Designing a minibinder against a Streptomyces LysR regulator

A phenylalanine juts from a helix of the target, a LysR family transcriptional regulator from Streptomyces. The starting 63-residue minibinder gathers several side chains around this ring, laying its first helix against the target's helix and pairing its third strand with a target strand. All structures and binding outcomes here are computed predictions, not laboratory measurements.

Target sequence: MPERLEIESLVVLAGELHFGRTAERLHVARARVSQTIQGLERRVGAPLFERTSRSVRLTPLGRRLHAEVEPGHRRVRAALERARAEARGVEGDLAVGYLGTAAGEFVMDVVRALAGRHSGIEVRIHET

Starting binder: SSRERIREFYEDIIEELLARGALEMDVTLTFFPDGRAIIVAKFIDKNGNPKIWTFFVSYTPRN

Predicted structure:
């Protein structure tokens, strides 16, 4: 069974695609994120991320694993966030602007999913 | 926090791109000092076409 930090590192690094930003979000050193991901890759037996001098990317295996892990992790976080929001009341407004007509339908799908997890958030979308 | 909500949206963008079959991606999140953010998604779509999408994001708490 992977450790909590391994699961969180996988999910956050897949979202940030940047070791430094992942480390900041998890409140750990950058080296700790790298070691944690390498440990997970050793337990899986293959790379989950590709690291070049210029970028971090998911491997095909990493993409598949993330696709299976992230929904469960998100559900747990969403349940806790809904409880916190209920305890605190109304949350706020999310405003999203986008460039390019083709991005509009994409952003609507993303926003719809977010709004479903956060009943107190009002979302406004506009093309810039 | 406002930053955490914006990061959640950023993560949702990446997940949706993966779900739509993006082959390669480099998605960056940059905050301005005032808490607004820019997300730049560079990716190859499932048909092999390169795309660059830019999102301007802010979150305003009501209370």
């Amino acid at each position: 069974m992977p450790e909590r930090l391994e699961i969180e590192s996988l999910v956050v690094l897949a979202g940030e695609l940047h070791f430094g930003r992942t480390a900041e979000r998890l409140h750990v050193a950058r080296a700790r994120v790298s070691q944690t991901i390498q440990g997970l890759e050793r337990r899986v037996g293959a790379p989950l991320f590709e690291r070049t001098s210029r970028s971090v990317r998911l491997t095909p295996l990493g993409r598949r694993l993330h696709a299976e892990v992230e929904p469960g992790h998100r559900r747990v976080r969403a349940a806790l966030e809904r409880a916190r929001a209920e305890a605190r009341g109304v949350e706020g407004d999310l405003a999203v602007g986008y460039l390019g007509t083709a991005a509009g339908e994409f952003v609507m799908d993303v926003v719809r999913a977010l709004a479903g997890r956060h009943s107190g958030i009002e979302v406004r979308i506009h093309e810039t | 926090s406002s930053r955490e909500r914006i990061r959640e949206f950023y993560e949702d963008i990446i997940e949706e791109l993966l779900a739509r079959g993006a082959l390669e991606m480099d998605v960056t999140l940059t905050f301005f000092p005032d808490g607004r953010a820019i997300i730049v998604a560079k990716f190859i779509d499932k048909n092999g076409n390169p795309k660059i999408w830019t999102f301007f994001v802010s979150y305003t708490p009501r209370n």

Each mutant is made from, and compared with, the best design so far, called the reference.

What does P61I do at the end of the binder's third strand?

Result: It ranks far worse. Pro61 only grazes the target's Glu91 and Gly92, yet the mutant cannot be placed reliably. Proline's rigid backbone may matter more than its contacts.

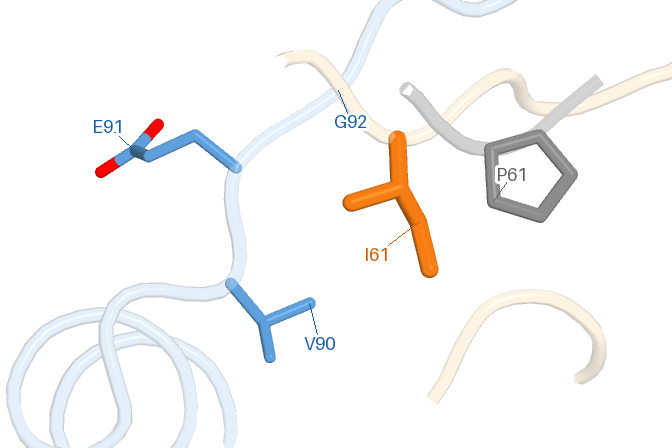
P61I near target Val90, Glu91 and Gly92, with the old side chain gray, the new one orange and target residues blue. Throughout, dashed lines are the polar contacts of just the one model drawn; the discussion ignores those that don't recur across predictions.

How does L17F/V57A, spanning helix and strand, fare?

Result: It underperforms badly in silico, with no dependable binding mode. Binder Leu17 rests on target Phe106, while Val57 brushes the target strand around Leu94. Crowding at one site or a cavity at the other could be responsible.

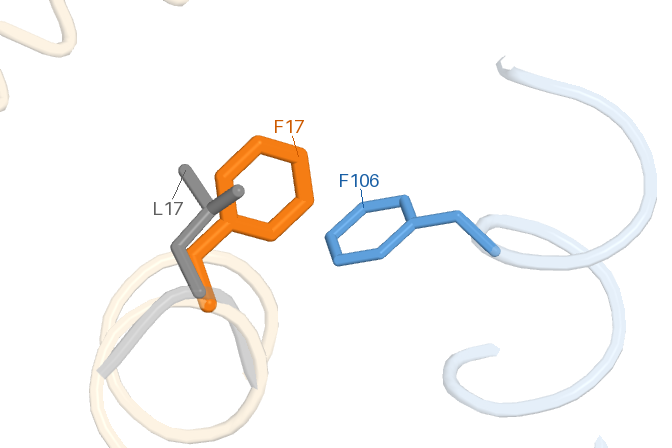
L17F beside target Phe106, with the mutant overlaid on the reference pose.

What about F56Y, midway along the strand?

Result: The edit is predicted to impair binding. Tyrosine still touches target Leu99, but the backbone hydrogen bond to target Gly97 disappears. Accommodating the hydroxyl may disturb the strand pairing.

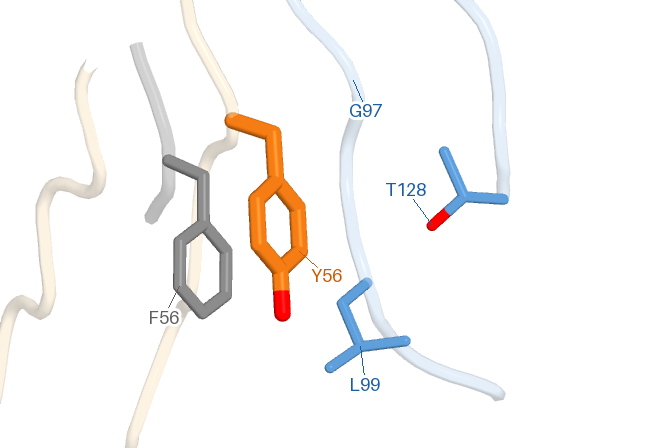
F56Y with target Gly97, Leu99 and Thr128.

What follows from R7E, a charge reversal in the helix?

Result: It ranks better and becomes the reference. Arg7 lies against target Arg25, whereas Glu7 has no lasting partner. The binder shifts, and its Glu15 and Arg62 move clear of like charges on target Glu70 and Arg124. Reduced repulsion is a plausible explanation.

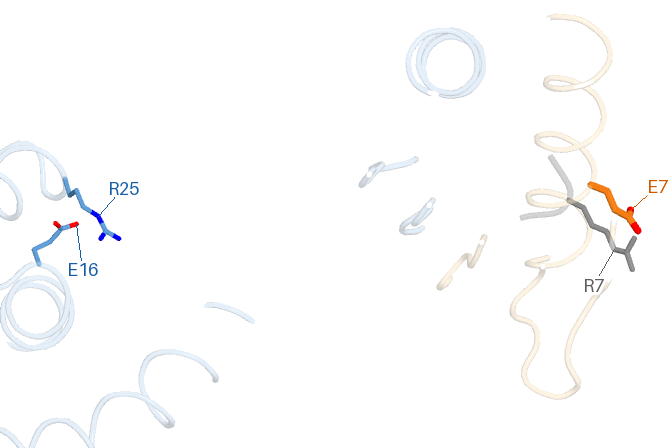
R7E with target Glu16 and Arg25.

How does D12I/W53Y compare?

Result: The pair outperforms the reference in silico and is carried forward. In the helix, Asp12's salt bridge to target Arg117 gives way to Ile12 nestling among target Val110, Ala113, Leu114 and Arg117, while binder Glu15 takes over the bridge. On the strand, Tyr53 keeps tryptophan's contacts with target Ala103 and Phe106. Covering more nonpolar surface probably helps, though neither edit is tested alone.

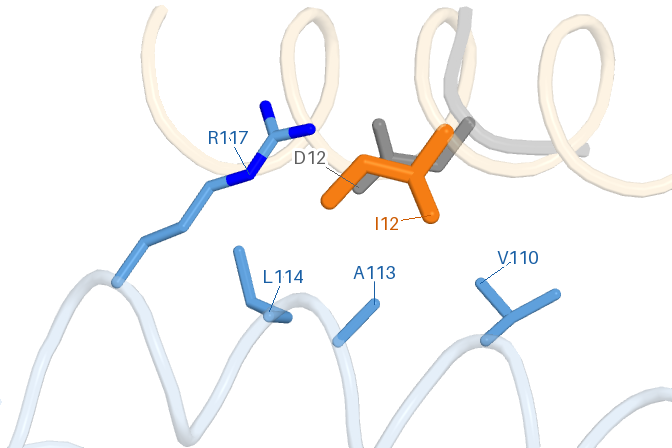
D12I with target Val110, Ala113, Leu114 and Arg117.

What happens with I12A/T60V?

Result: This mutant ranks worse. Ala12 hardly reaches target Val110 and Arg117, and binder Glu8 loses its salt bridge to that arginine. Val60 retains the backbone hydrogen bond to target Asp93, so lost helix packing seems the likelier cause.

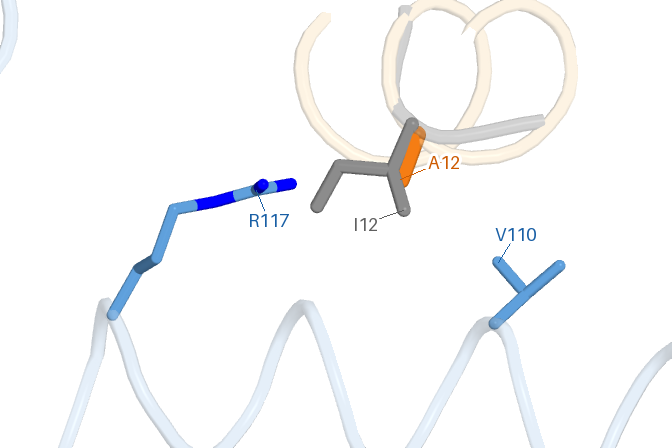
I12A near target Val110 and Arg117, with the reference overlaid on the mutant pose.

Does I13V, in the helix, make a difference?

Result: Predicted binding is essentially unchanged, and the reference stays. Valine is one carbon smaller but reaches the same target residues, Phe106 and Val110.

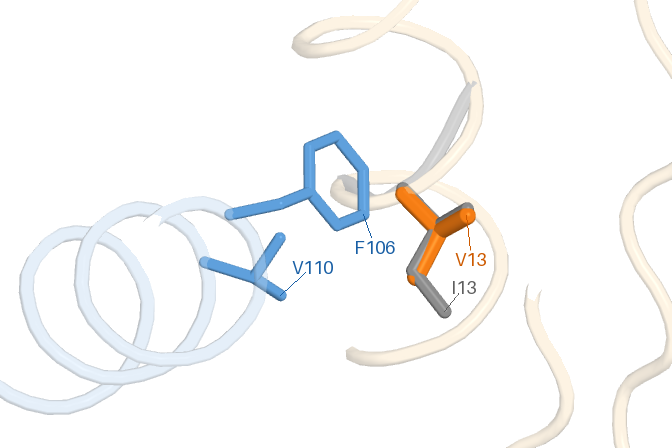
I13V near target Phe106 and Val110, with the reference overlaid on the mutant pose.

And the combination I13V/Y59E?

Result: It underperforms in silico. On the strand, Tyr59 lies across target Gly92, Asp93, Leu94 and Ile121 and hydrogen-bonds to the Gly92 backbone. Glu59 keeps only Leu94. Since I13V alone is neutral, the likely cost is trading a broad ring for a negative charge beside acidic and nonpolar residues.

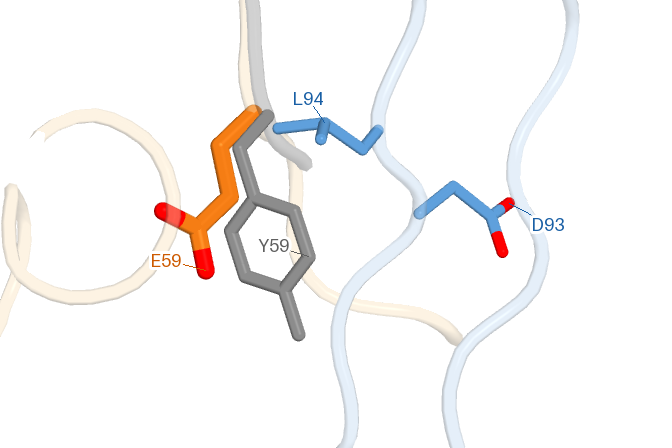
Y59E near target Asp93 and Leu94, with the reference overlaid on the mutant pose.

What does Y53L do toward the strand's other end?

Result: It is predicted to impair binding. Leucine keeps target Phe106 but exchanges Ala103 for Gly100, and binder Thr54 and Phe56 lose their packing against target Leu99. A ring here, as in tryptophan or tyrosine, may help seat the strand.

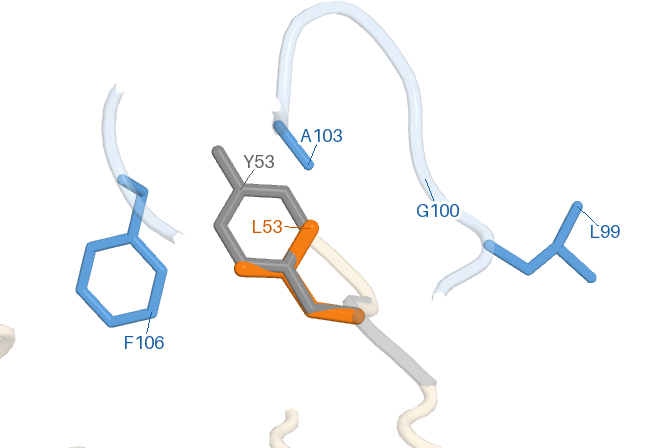
Y53L among target Leu99, Gly100, Ala103 and Phe106, with the reference overlaid on the mutant pose.

How does the strand respond to V57R/S58N?

Result: The mutant ranks much worse and yields no trustworthy complex. In the reference, Val57 touches target Leu94 and Ser58 pairs backbones with target Ala95. A long, charged arginine may fit poorly there, and asparagine generally suits strands poorly, so either could contribute.

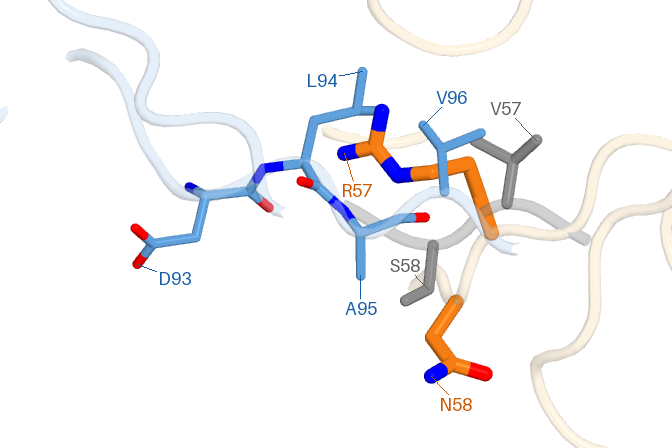
V57R/S58N along target Asp93 to Val96, with the mutant overlaid on the reference pose.

What comes of R5I/E16Q, both in the helix?

Result: Together they are predicted to improve binding, and both join the reference. Arg5's salt bridge to target Glu91 is lost, but Ile5 settles against target Val90, His118 and Ile121. Gln16 keeps glutamate's contacts with target Phe106 and Val110 without putting a negative charge beside Asp109. Added packing, relieved repulsion or both could explain the gain.

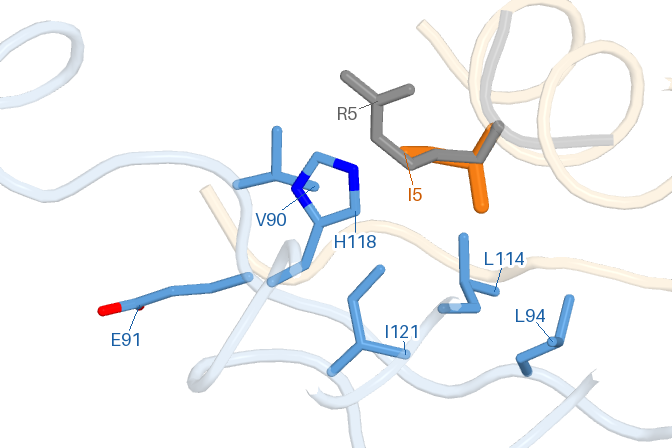
R5I with target Val90, Glu91, His118 and Ile121.

How does I13V fare in this background?

Result: It ranks about level and is not kept. Contacts with target Phe106 and Val110 persist, although binder Phe9 slips off target Leu94.

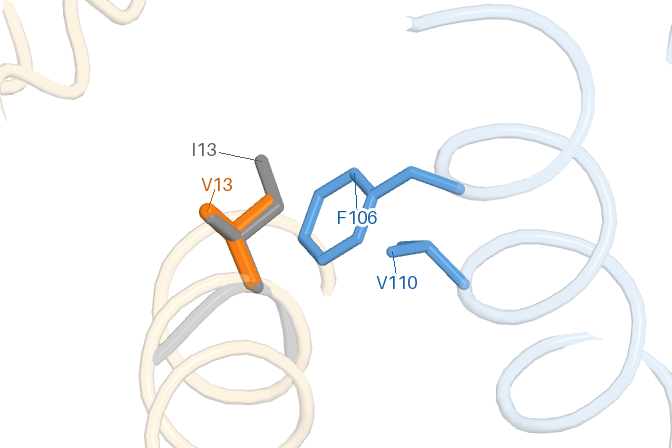
I13V beside target Phe106 and Val110, with the reference overlaid on the mutant pose.

What is the effect of K51F/Y59F on the strand?

Result: The ranking hardly moves, so the reference stands. Neither lysine nor phenylalanine at 51 engages the target consistently. Phe59 gives up hydrogen bonds to the target backbone at Glu91 and Gly92, but preserves the ring's packing and adds target Val90.

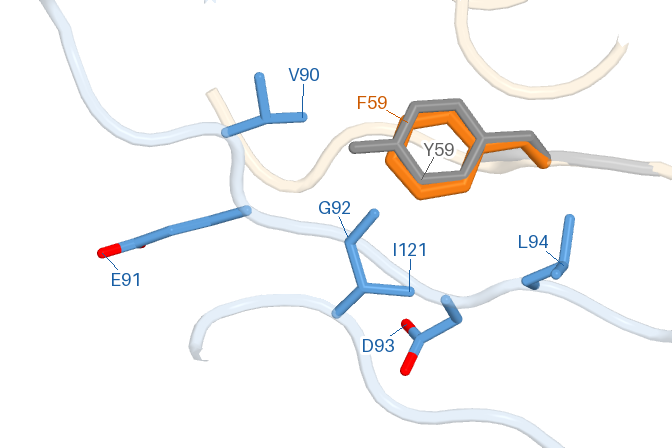
Y59F near target Val90 to Leu94 and Ile121, with the reference overlaid on the mutant pose.

And Y59F by itself?

Result: It roughly ties in silico, and Tyr59 stays. The same exchange of contacts occurs, suggesting that the hydroxyl is dispensable or that touching target Val90 offsets its loss.

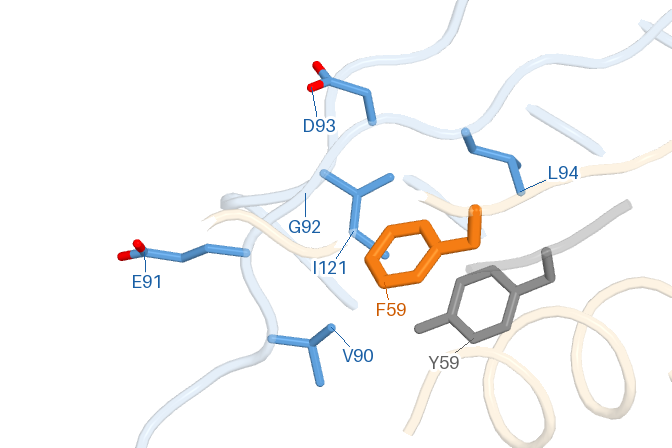
Y59F with target Val90 to Leu94 and Ile121.

What about Y59I?

Result: It ranks far worse. Of tyrosine's target partners, isoleucine retains only Leu94. Being hydrophobic is apparently insufficient, and the site seems to need the reach of a flat ring.

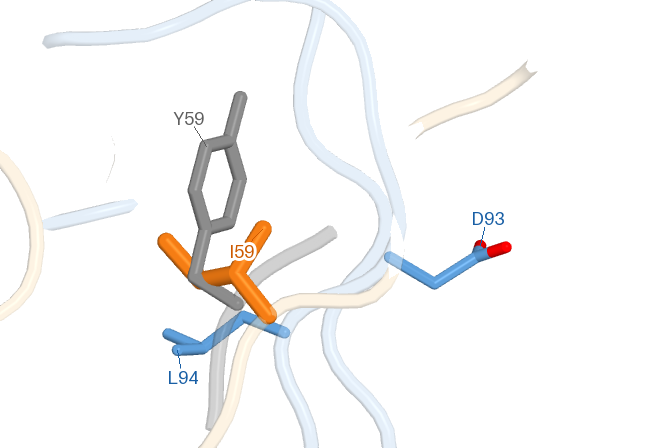
Y59I near target Asp93 and Leu94, with the reference overlaid on the mutant pose.

How does Y59F/T60V perform?

Result: Predicted binding stays about the same, and neither edit is adopted. Phe59 preserves the ring contacts, and Val60 keeps the hydrogen bond to target Asp93, which uses only backbone atoms.

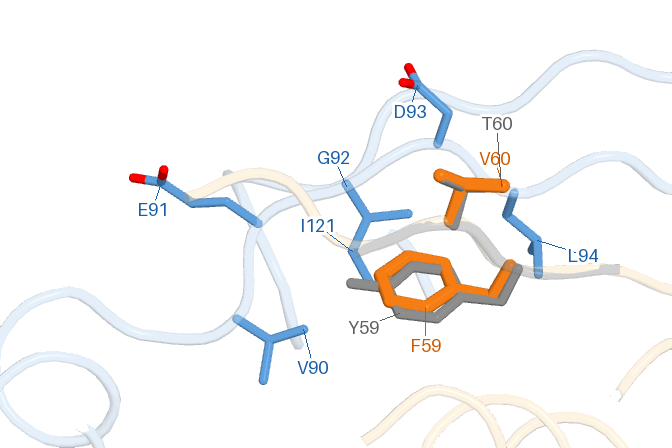
Y59F/T60V with target Val90 to Leu94 and Ile121.

What does I13V/T60V do?

Result: It ranks alongside the reference without replacing it. Val13 still meets target Phe106 and Val110, and Val60 still pairs with target Asp93. This tolerance of T60V points further to I12A as the problem in I12A/T60V.

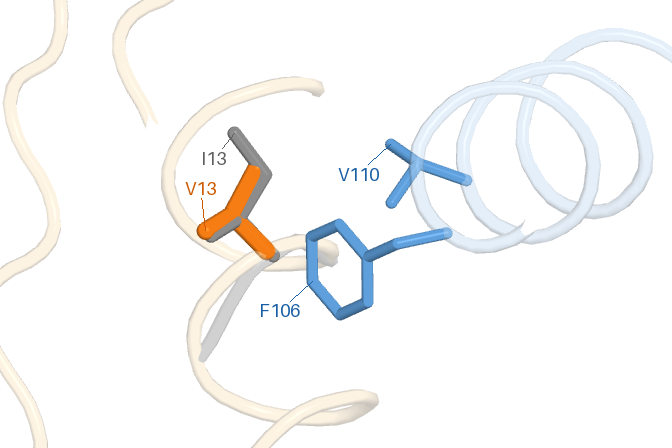
I13V with target Phe106 and Val110, with the reference overlaid on the mutant pose.

The best design overall carries R5I/R7E/D12I/E16Q/W53Y. It ranks far better than the start, and its interface is predicted with confidence.

Final binder: SSREIIEEFYEIIIEQLLARGALEMDVTLTFFPDGRAIIVAKFIDKNGNPKIYTFFVSYTPRN

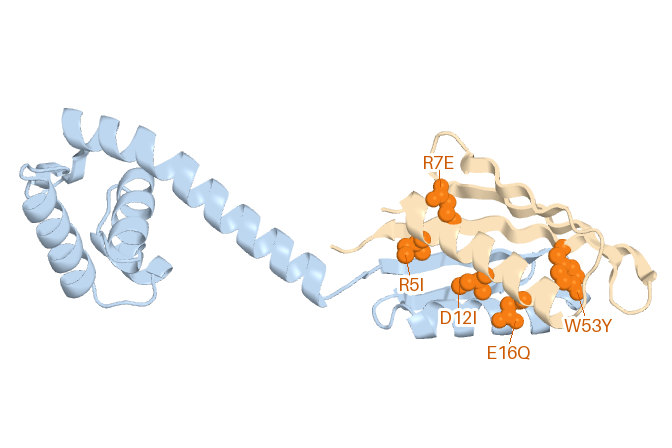
The final complex, with the target pale blue, the binder pale orange and side chains that differ from the start as orange spheres.

Against this target, the predictions favor a binder helix with a nonpolar face. Ile5 meets target Val90 and Ile121, Phe9 meets Leu94 and Val96, Ile12 covers Val110 and Leu114, and Ile13 (or valine) and Leu17 flank Phe106. Around that face, they favor complementary charges: binder Glu8 and Glu15 by target Arg117, binder Arg20 and a neutral Gln16 by target Asp109, and glutamate over arginine at binder position 7.

Along the binder's strand, they favor intact backbone pairing at 54, 56, 58 and 60, an aromatic ring at 53, phenylalanine at 56, tyrosine or phenylalanine at 59, and proline at 61. They argue against removing those rings or that proline, or adding a hydroxyl at 56. On the weaker evidence of paired edits, they also disfavor shrinking 12, enlarging 17 and replacing Val57 or Ser58.